The target is a YtkA-like domain-containing protein from Myxococcota.

Target sequence: MAAKRAAGVFALALLLATACGDAASDEATLGTLQNDGPVRVSSQARVDVELRPTAPIKLGKNTVVVSFPANAHVELASASALMPAHGHGSPAPKIERGDEGEFLIRDLVLYMSGRWELRLGLRVDARDDEVIVAVDVP

Starting minibinder: MSREERERRAREQNAFDRRVAEGFVDLLKALKRLGLLESLSEDDQDRLYQAFYAARYRPFQAAQAQ

Predicted structure:
Amino acid sequence: MAAKRAAGVFALALLLATACGDAASDEATLGTLQNDGPVRVSSQARVDVELRPTAPIKLGKNTVVVSFPANAHVELASASALMPAHGHGSPAPKIERGDEGEFLIRDLVLYMSGRWELRLGLRVDARDDEVIVAVDVP
Amino acid sequence: MSREERERRAREQNAFDRRVAEGFVDLLKALKRLGLLESLSEDDQDRLYQAFYAARYRPFQAAQAQ
């Protein structure tokens, strides 16, 4: 029972995880919205997502462009932001369809300084998926 | 209650929440202009938000009951 779980697969996974650890460090740095530069993350179902604020993230209204790979058949179905430390969120922003594979999150009101989570609900070929991205508001 | 009525109430609640959030941003910006925002911890801001929200919520509920 325990031997098959511990010996072969665990050791190989640790070696692969170590190699990916350095890449994860760079991805973690890229995984927080705080400037107007792009952030690239993967969804729970491994869909590549790029988020680009149209201006540096600030207290008040923010606009974020969300891009998916061409021909990925992805819809941005919902967006919400909450502060994990306080357990409450912002009002639902507006979602507008842009060019192919692009959506615009408008009127994202971040009304307190600190760490937020932007949670995106995706629809991929009629299946639900999710992306969570940290957002720092100065 | 019908599905249409639930959806309308959800839209009205979201509109209220937006007005509160936008008003609170204005309050924090005013505090910043007065040099007071930097002295508020994140917890202080949260408590202020809760009070700000509560003060507006009761009139909002009353208006919906009419």

The structures here are computer models, so read every effect on binding as a prediction.

## Variant 1

What does Asp17→Ile/Glu42→His, one swap in each binder helix, do to the starting design?

Predicted affinity falls sharply, and no reliable bound pose emerges. In the starting design, Asp17 only grazes the target's Pro91, while Glu42 rests against and hydrogen-bonds to its His86. Both swaps remove a negative charge, but either could be responsible. The starting design remains the incumbent, the best so far.

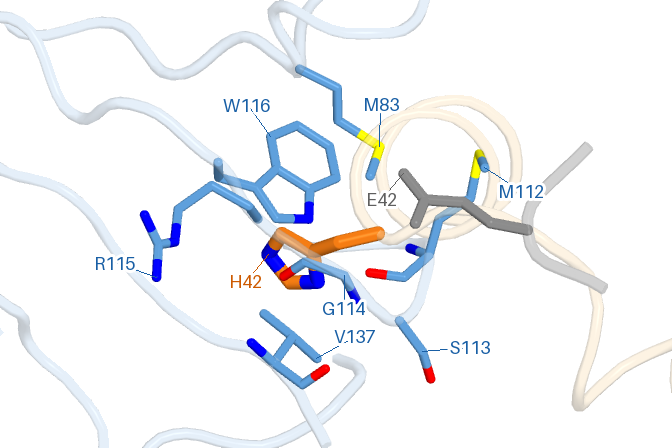
Glu42→His overlaid on the incumbent's pose, with the old side chain gray, the new one orange and target residues, including Met83, Met112 and Ser113, blue. In every panel, a dashed line is a polar contact in that particular model; only those that persist from model to model count as bonds in the text.

## Variant 2

How does Asn14→Gln/Ala21→His, both in helix 1, compare?

It ranks worse. Asn14 hydrogen-bonds to the backbone of the target's Ala92, whereas the longer glutamine finds no steady partner. His21 keeps alanine's contacts with the target's Pro91 and Tyr111. The lost bond or histidine's extra bulk could explain the drop.

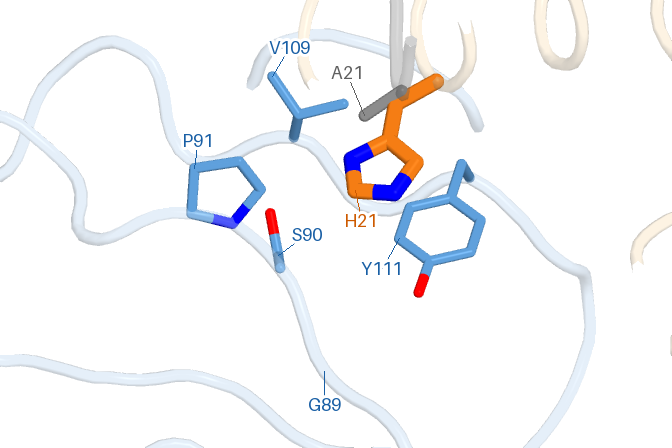
Ala21→His beside target residues Pro91, Val109 and Tyr111.

## Variant 3

What follows from Glu22→Asp/Asp43→Asn?

The pair is predicted to be harmless, though no improvement, so the incumbent stays. Shortening the binder's Glu22 gives up a salt bridge to the target's Lys61, suggesting that this bridge is dispensable. Residue 43 just brushes the target's His86 either way, and the binder's Asp17 settles against Pro91.

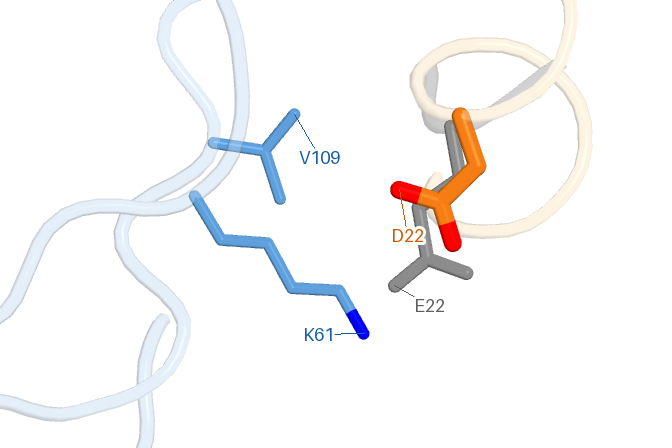
Glu22→Asp with target residues Lys61 and Val109.

## Variant 4

How does Lys29→Phe in helix 1 fare?

Predicted binding is far weaker. Lys29 has only glancing contact with the target's Leu59, yet with phenylalanine the binder has no dependable placement. So faint a contact does not explain the loss, though a rigid ring may fit poorly where a flexible, charged chain can reach toward water.

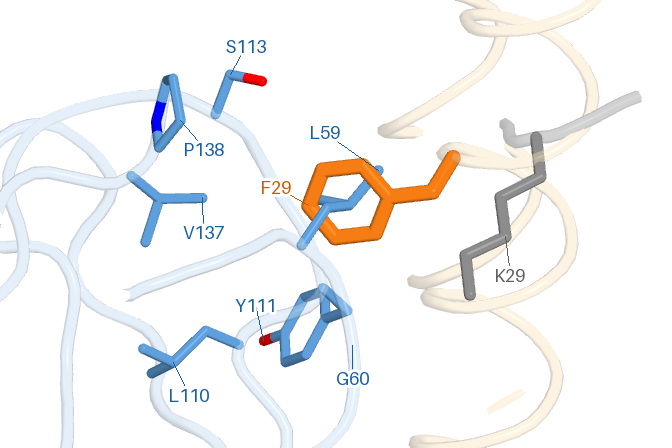
Lys29→Phe overlaid on the incumbent's pose, near target residues Leu59, Gly60 and Pro138.

## Variant 5

What is the effect of Phe24→Arg in helix 1?

This swap is predicted to be very harmful. Phe24 lies against the ring of the target's Tyr111, and arginine leaves no convincing complex. A charged side chain is probably a poor substitute in this aromatic contact, since it is costly to shield from water.

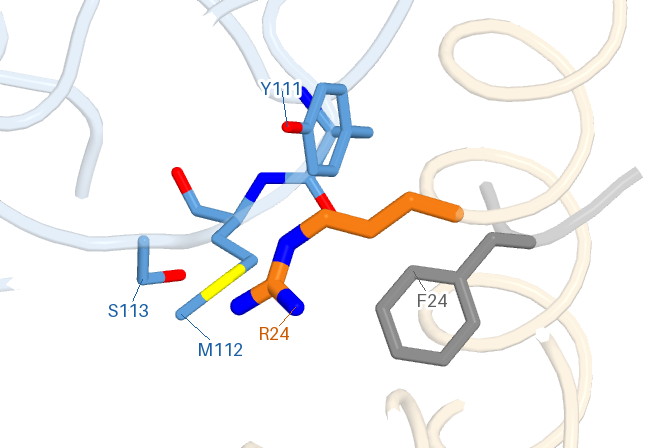
Phe24→Arg overlaid on the incumbent's pose, with target residues Tyr111, Met112 and Ser113.

## Variant 6

Where does Ala21→Trp/Phe24→Val rank?

It ranks far worse, and its position on the target is uncertain. Both original residues touch the target's Tyr111, and Ala21 also meets Pro91. Tryptophan may crowd one spot while valine underfills the other, but their effects cannot be separated.

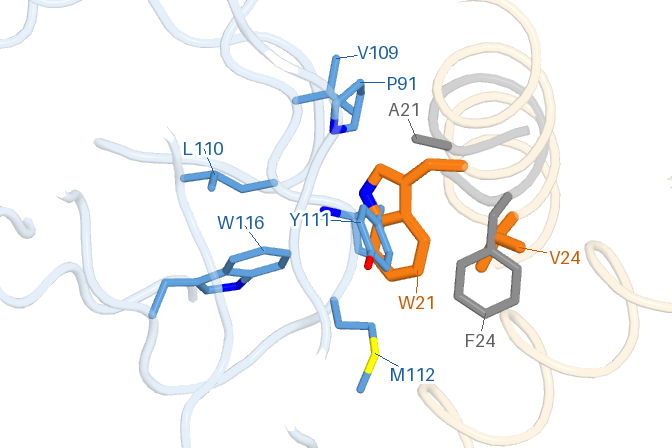
Ala21→Trp/Phe24→Val overlaid on the incumbent's pose, around target residues Pro91, Val109 and Tyr111.

## Variant 7

What happens with Glu42→Gln in helix 2?

Predicted affinity holds about level, and the incumbent stays. Glutamine still leans on the target's His86 but hydrogen-bonds to the Ser113 backbone instead, while the binder's Tyr49 gains contact with Met112. Position 42 apparently needs no negative charge when a similarly sized polar group takes over.

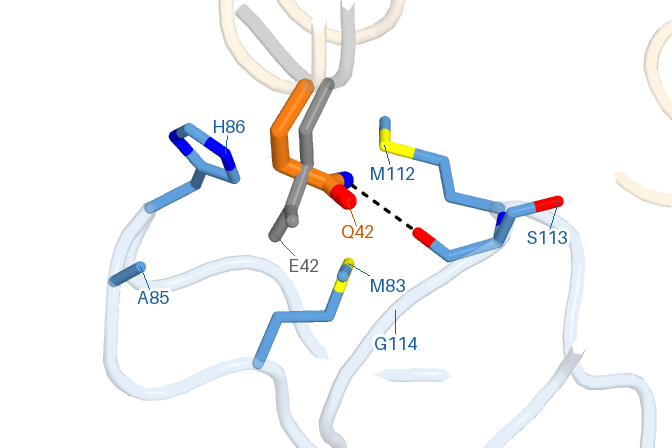
Glu42→Gln among target residues His86, Met112 and Ser113.

## Variant 8

What does Val25→Tyr in helix 1 do?

The variant is expected to be a much weaker binder, and it yields no trustworthy pose. Val25 nestles against the target's Leu59, Gly60 and Tyr111. That nonpolar niche likely suits a compact side chain and lacks room for a tyrosine ring.

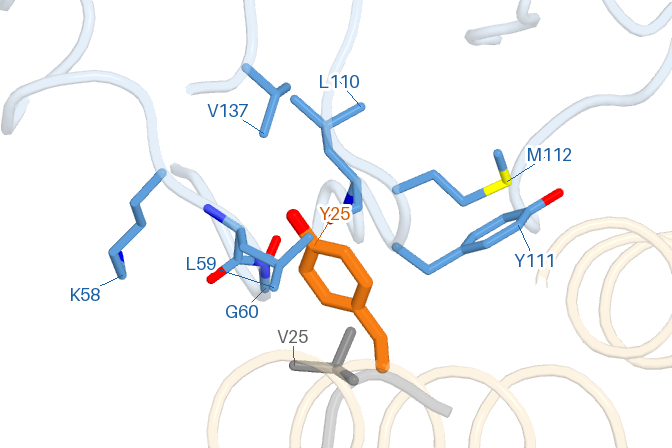
Val25→Tyr overlaid on the incumbent's pose, with target residues Leu59, Gly60 and Tyr111.

## Variant 9

How does Gln45→Met in helix 2 compare?

Predicted binding is weaker. Gln45 hydrogen-bonds to the backbone of the target's Ser113, a role methionine cannot fill, and Met45 merely skims Met112. Hydrogen bonds from the binder's Arg18 to Asp107 and Glu42 to His86 also vanish. New contacts by the binder's Asn14 and Asp17 seem too little to compensate.

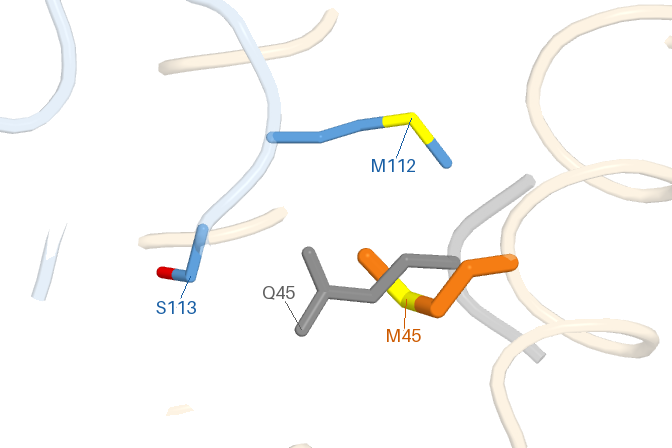
Gln45→Met next to target residues Met112 and Ser113.

## Variant 10

What comes of Ala21→Glu in helix 1?

Predicted affinity falls. Glutamate keeps the contacts with the target's Pro91 and Tyr111, but probably pays for bringing bulk and charge to these largely nonpolar rings. Elsewhere, the binder's Lys29 and Tyr49 gain contacts, while Glu42 no longer rests against the target's His86.

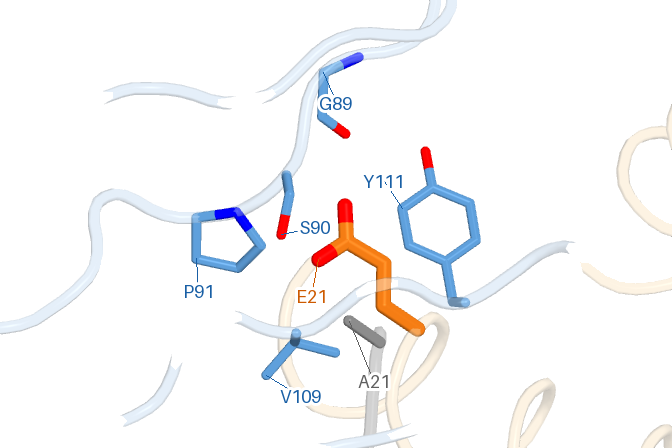
Ala21→Glu with target residues Pro91, Val109 and Tyr111.

## Variant 11

How does Leu37→Arg/Asp46→Ser, in the binder's loop and helix 2, fare?

Predicted binding is stronger, and this variant becomes the incumbent. Leu37 has no stable target contact, whereas the long, polar arginine reaches out to hydrogen-bond with the target's Ser113. Ser46 preserves aspartate's contact with His86 and hydrogen bond to His88, but lets go of Met112.

The binder's Asn14, Tyr49 and Gln50 also gain contacts with the target's Ala92, Met112 and His88, respectively. The new hydrogen bond may help, as may the smaller, uncharged serine, but neither swap is tested alone.

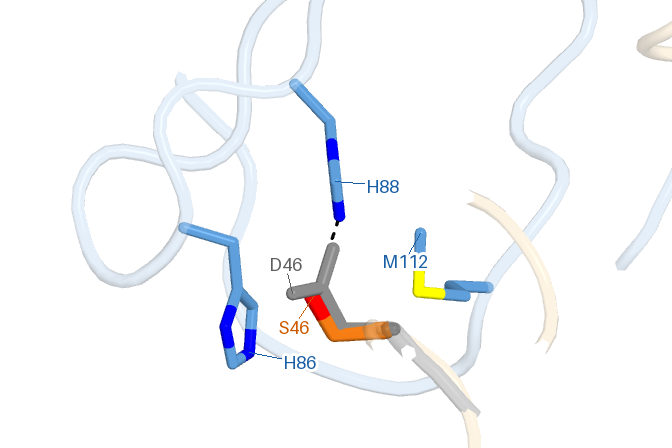
Asp46→Ser with target residues His86, His88 and Met112.

## Variant 12

What does Leu28→Thr/Glu42→Tyr do to the new incumbent?

The pair is predicted to be harmful. Threonine still meets the target's Leu59, though with less nonpolar surface than leucine offers. Tyr42 keeps contact with the target's Met83 and His86 and adds Ala85, but loses the hydrogen bond to His86. Either change could outweigh the added contact.

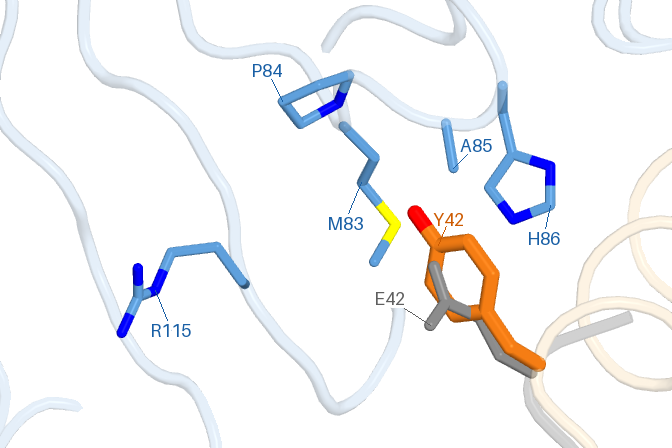
Glu42→Tyr near target residues Met83, Ala85 and His86, with the old binder overlaid on the new pose.

## Variant 13

Where does Glu22→Val/Phe24→Leu rank?

It ranks far worse. Val22 loses the salt bridge to the target's Lys61, while Leu24 still touches Tyr111. Contact with the target's Met112 passes from the binder's Tyr49 to Ser46. Since variant 3 tolerates losing the bridge, the missing aromatic ring is a plausible cause, though valine's poor fit to helices may also matter.

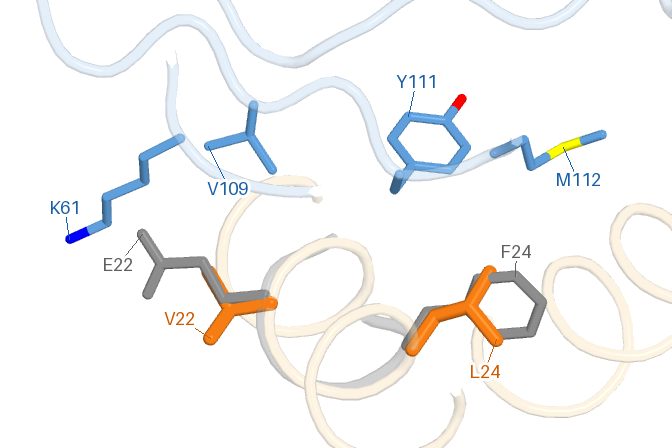
Glu22→Val/Phe24→Leu with target residues Lys61, Tyr111 and Met112.

## Variant 14

What follows from Ala21→Tyr/Gln45→Phe?

Predicted affinity falls steeply, with no credible docked structure. In the incumbent, Ala21 sits against the target's Pro91 and Tyr111, and Gln45 against Met112. Each position has already ranked worse with a lone swap, so either ring, or both, may disrupt the fit.

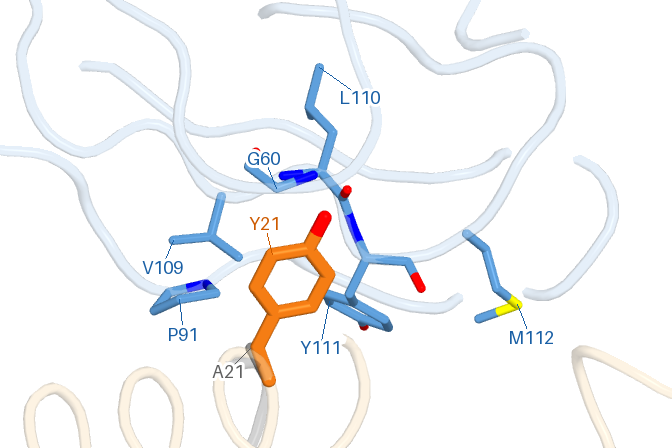
Ala21→Tyr overlaid on the incumbent's pose, among target residues Pro91, Val109 and Tyr111.

## Variant 15

What is the effect of Arg18→Phe in helix 1?

The swap is predicted to be helpful and is carried into a new incumbent. Arg18 touches the target's Pro91 and hydrogen-bonds to the backbones of Ala92 and Asp107. Phenylalanine gives up those bonds but spreads across Lys61, Pro91, Asp107 and Val109. Covering this patch with a flat, nonpolar ring seems worth more than hydrogen bonds that compete with water.

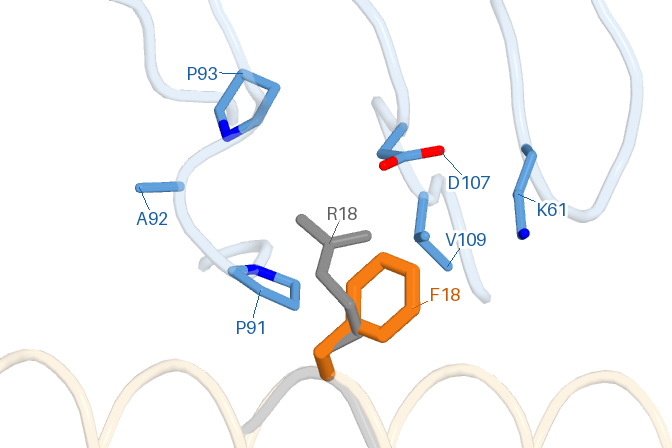
Arg18→Phe among target residues Lys61, Pro91, Asp107 and Val109.

## Variant 16

How does Ala21→Glu fare with Phe18 in place?

It is expected to be a far weaker binder than the incumbent, and no reliable pose is found. Ala21 now contacts the target's Val109 as well as Pro91 and Tyr111. The drop exceeds that in variant 10, perhaps because nearby Phe18 makes the site tighter and less welcoming to a charge.

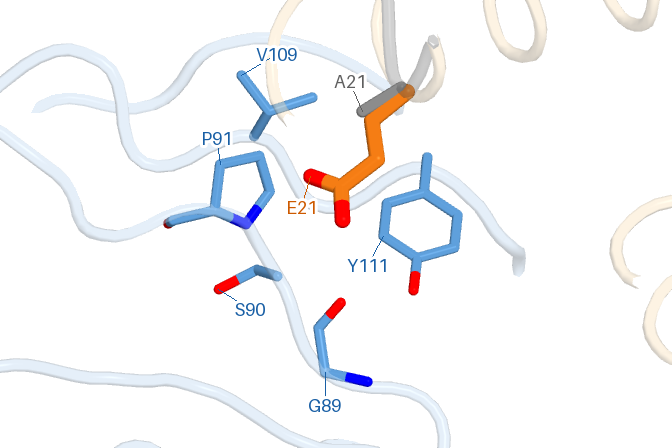
Ala21→Glu overlaid on the incumbent's pose, beside target residues Pro91, Val109 and Tyr111.

## What the target wants

The best design is variant 15, carrying Arg18→Phe/Leu37→Arg/Asp46→Ser. It ranks far better than the start, and its interface is predicted with confidence.

Final sequence: MSREERERRAREQNAFDFRVAEGFVDLLKALKRLGLRESLSEDDQSRLYQAFYAARYRPFQAAQAQ

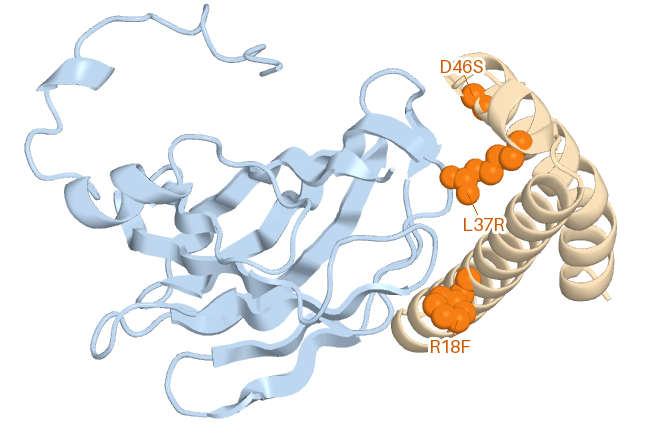
The final complex, with the target pale blue, the binder pale orange and side chains that differ from the start shown as orange spheres.

On binder helix 1, the predictions favor a closely fitted nonpolar face. Phe18 covers the target's Pro91 and Val109, small Ala21 fits against those two and Tyr111, and aromatic Phe24 lies on Tyr111. Compact Val25 and Leu28 meet the target's Leu59. At the edges, Asn14 bonds to the target's Ala92 backbone, while the salt bridge from Glu22 appears optional.

On the binder's loop and helix 2, they favor hydrogen-bonding side chains: Arg37 and Gln45 toward the target's Ser113, glutamate or glutamine at 42 beside His86, and Ser46 toward His88. Support for Arg37 and Ser46 applies only to the pair. The binder's Tyr49, never swapped, lies across the target's His88, Tyr111 and Met112.

The predictions argue against bulk or charge at binder position 21, arginine at 24, large rings at 25 or 29, and a nonpolar replacement for Gln45.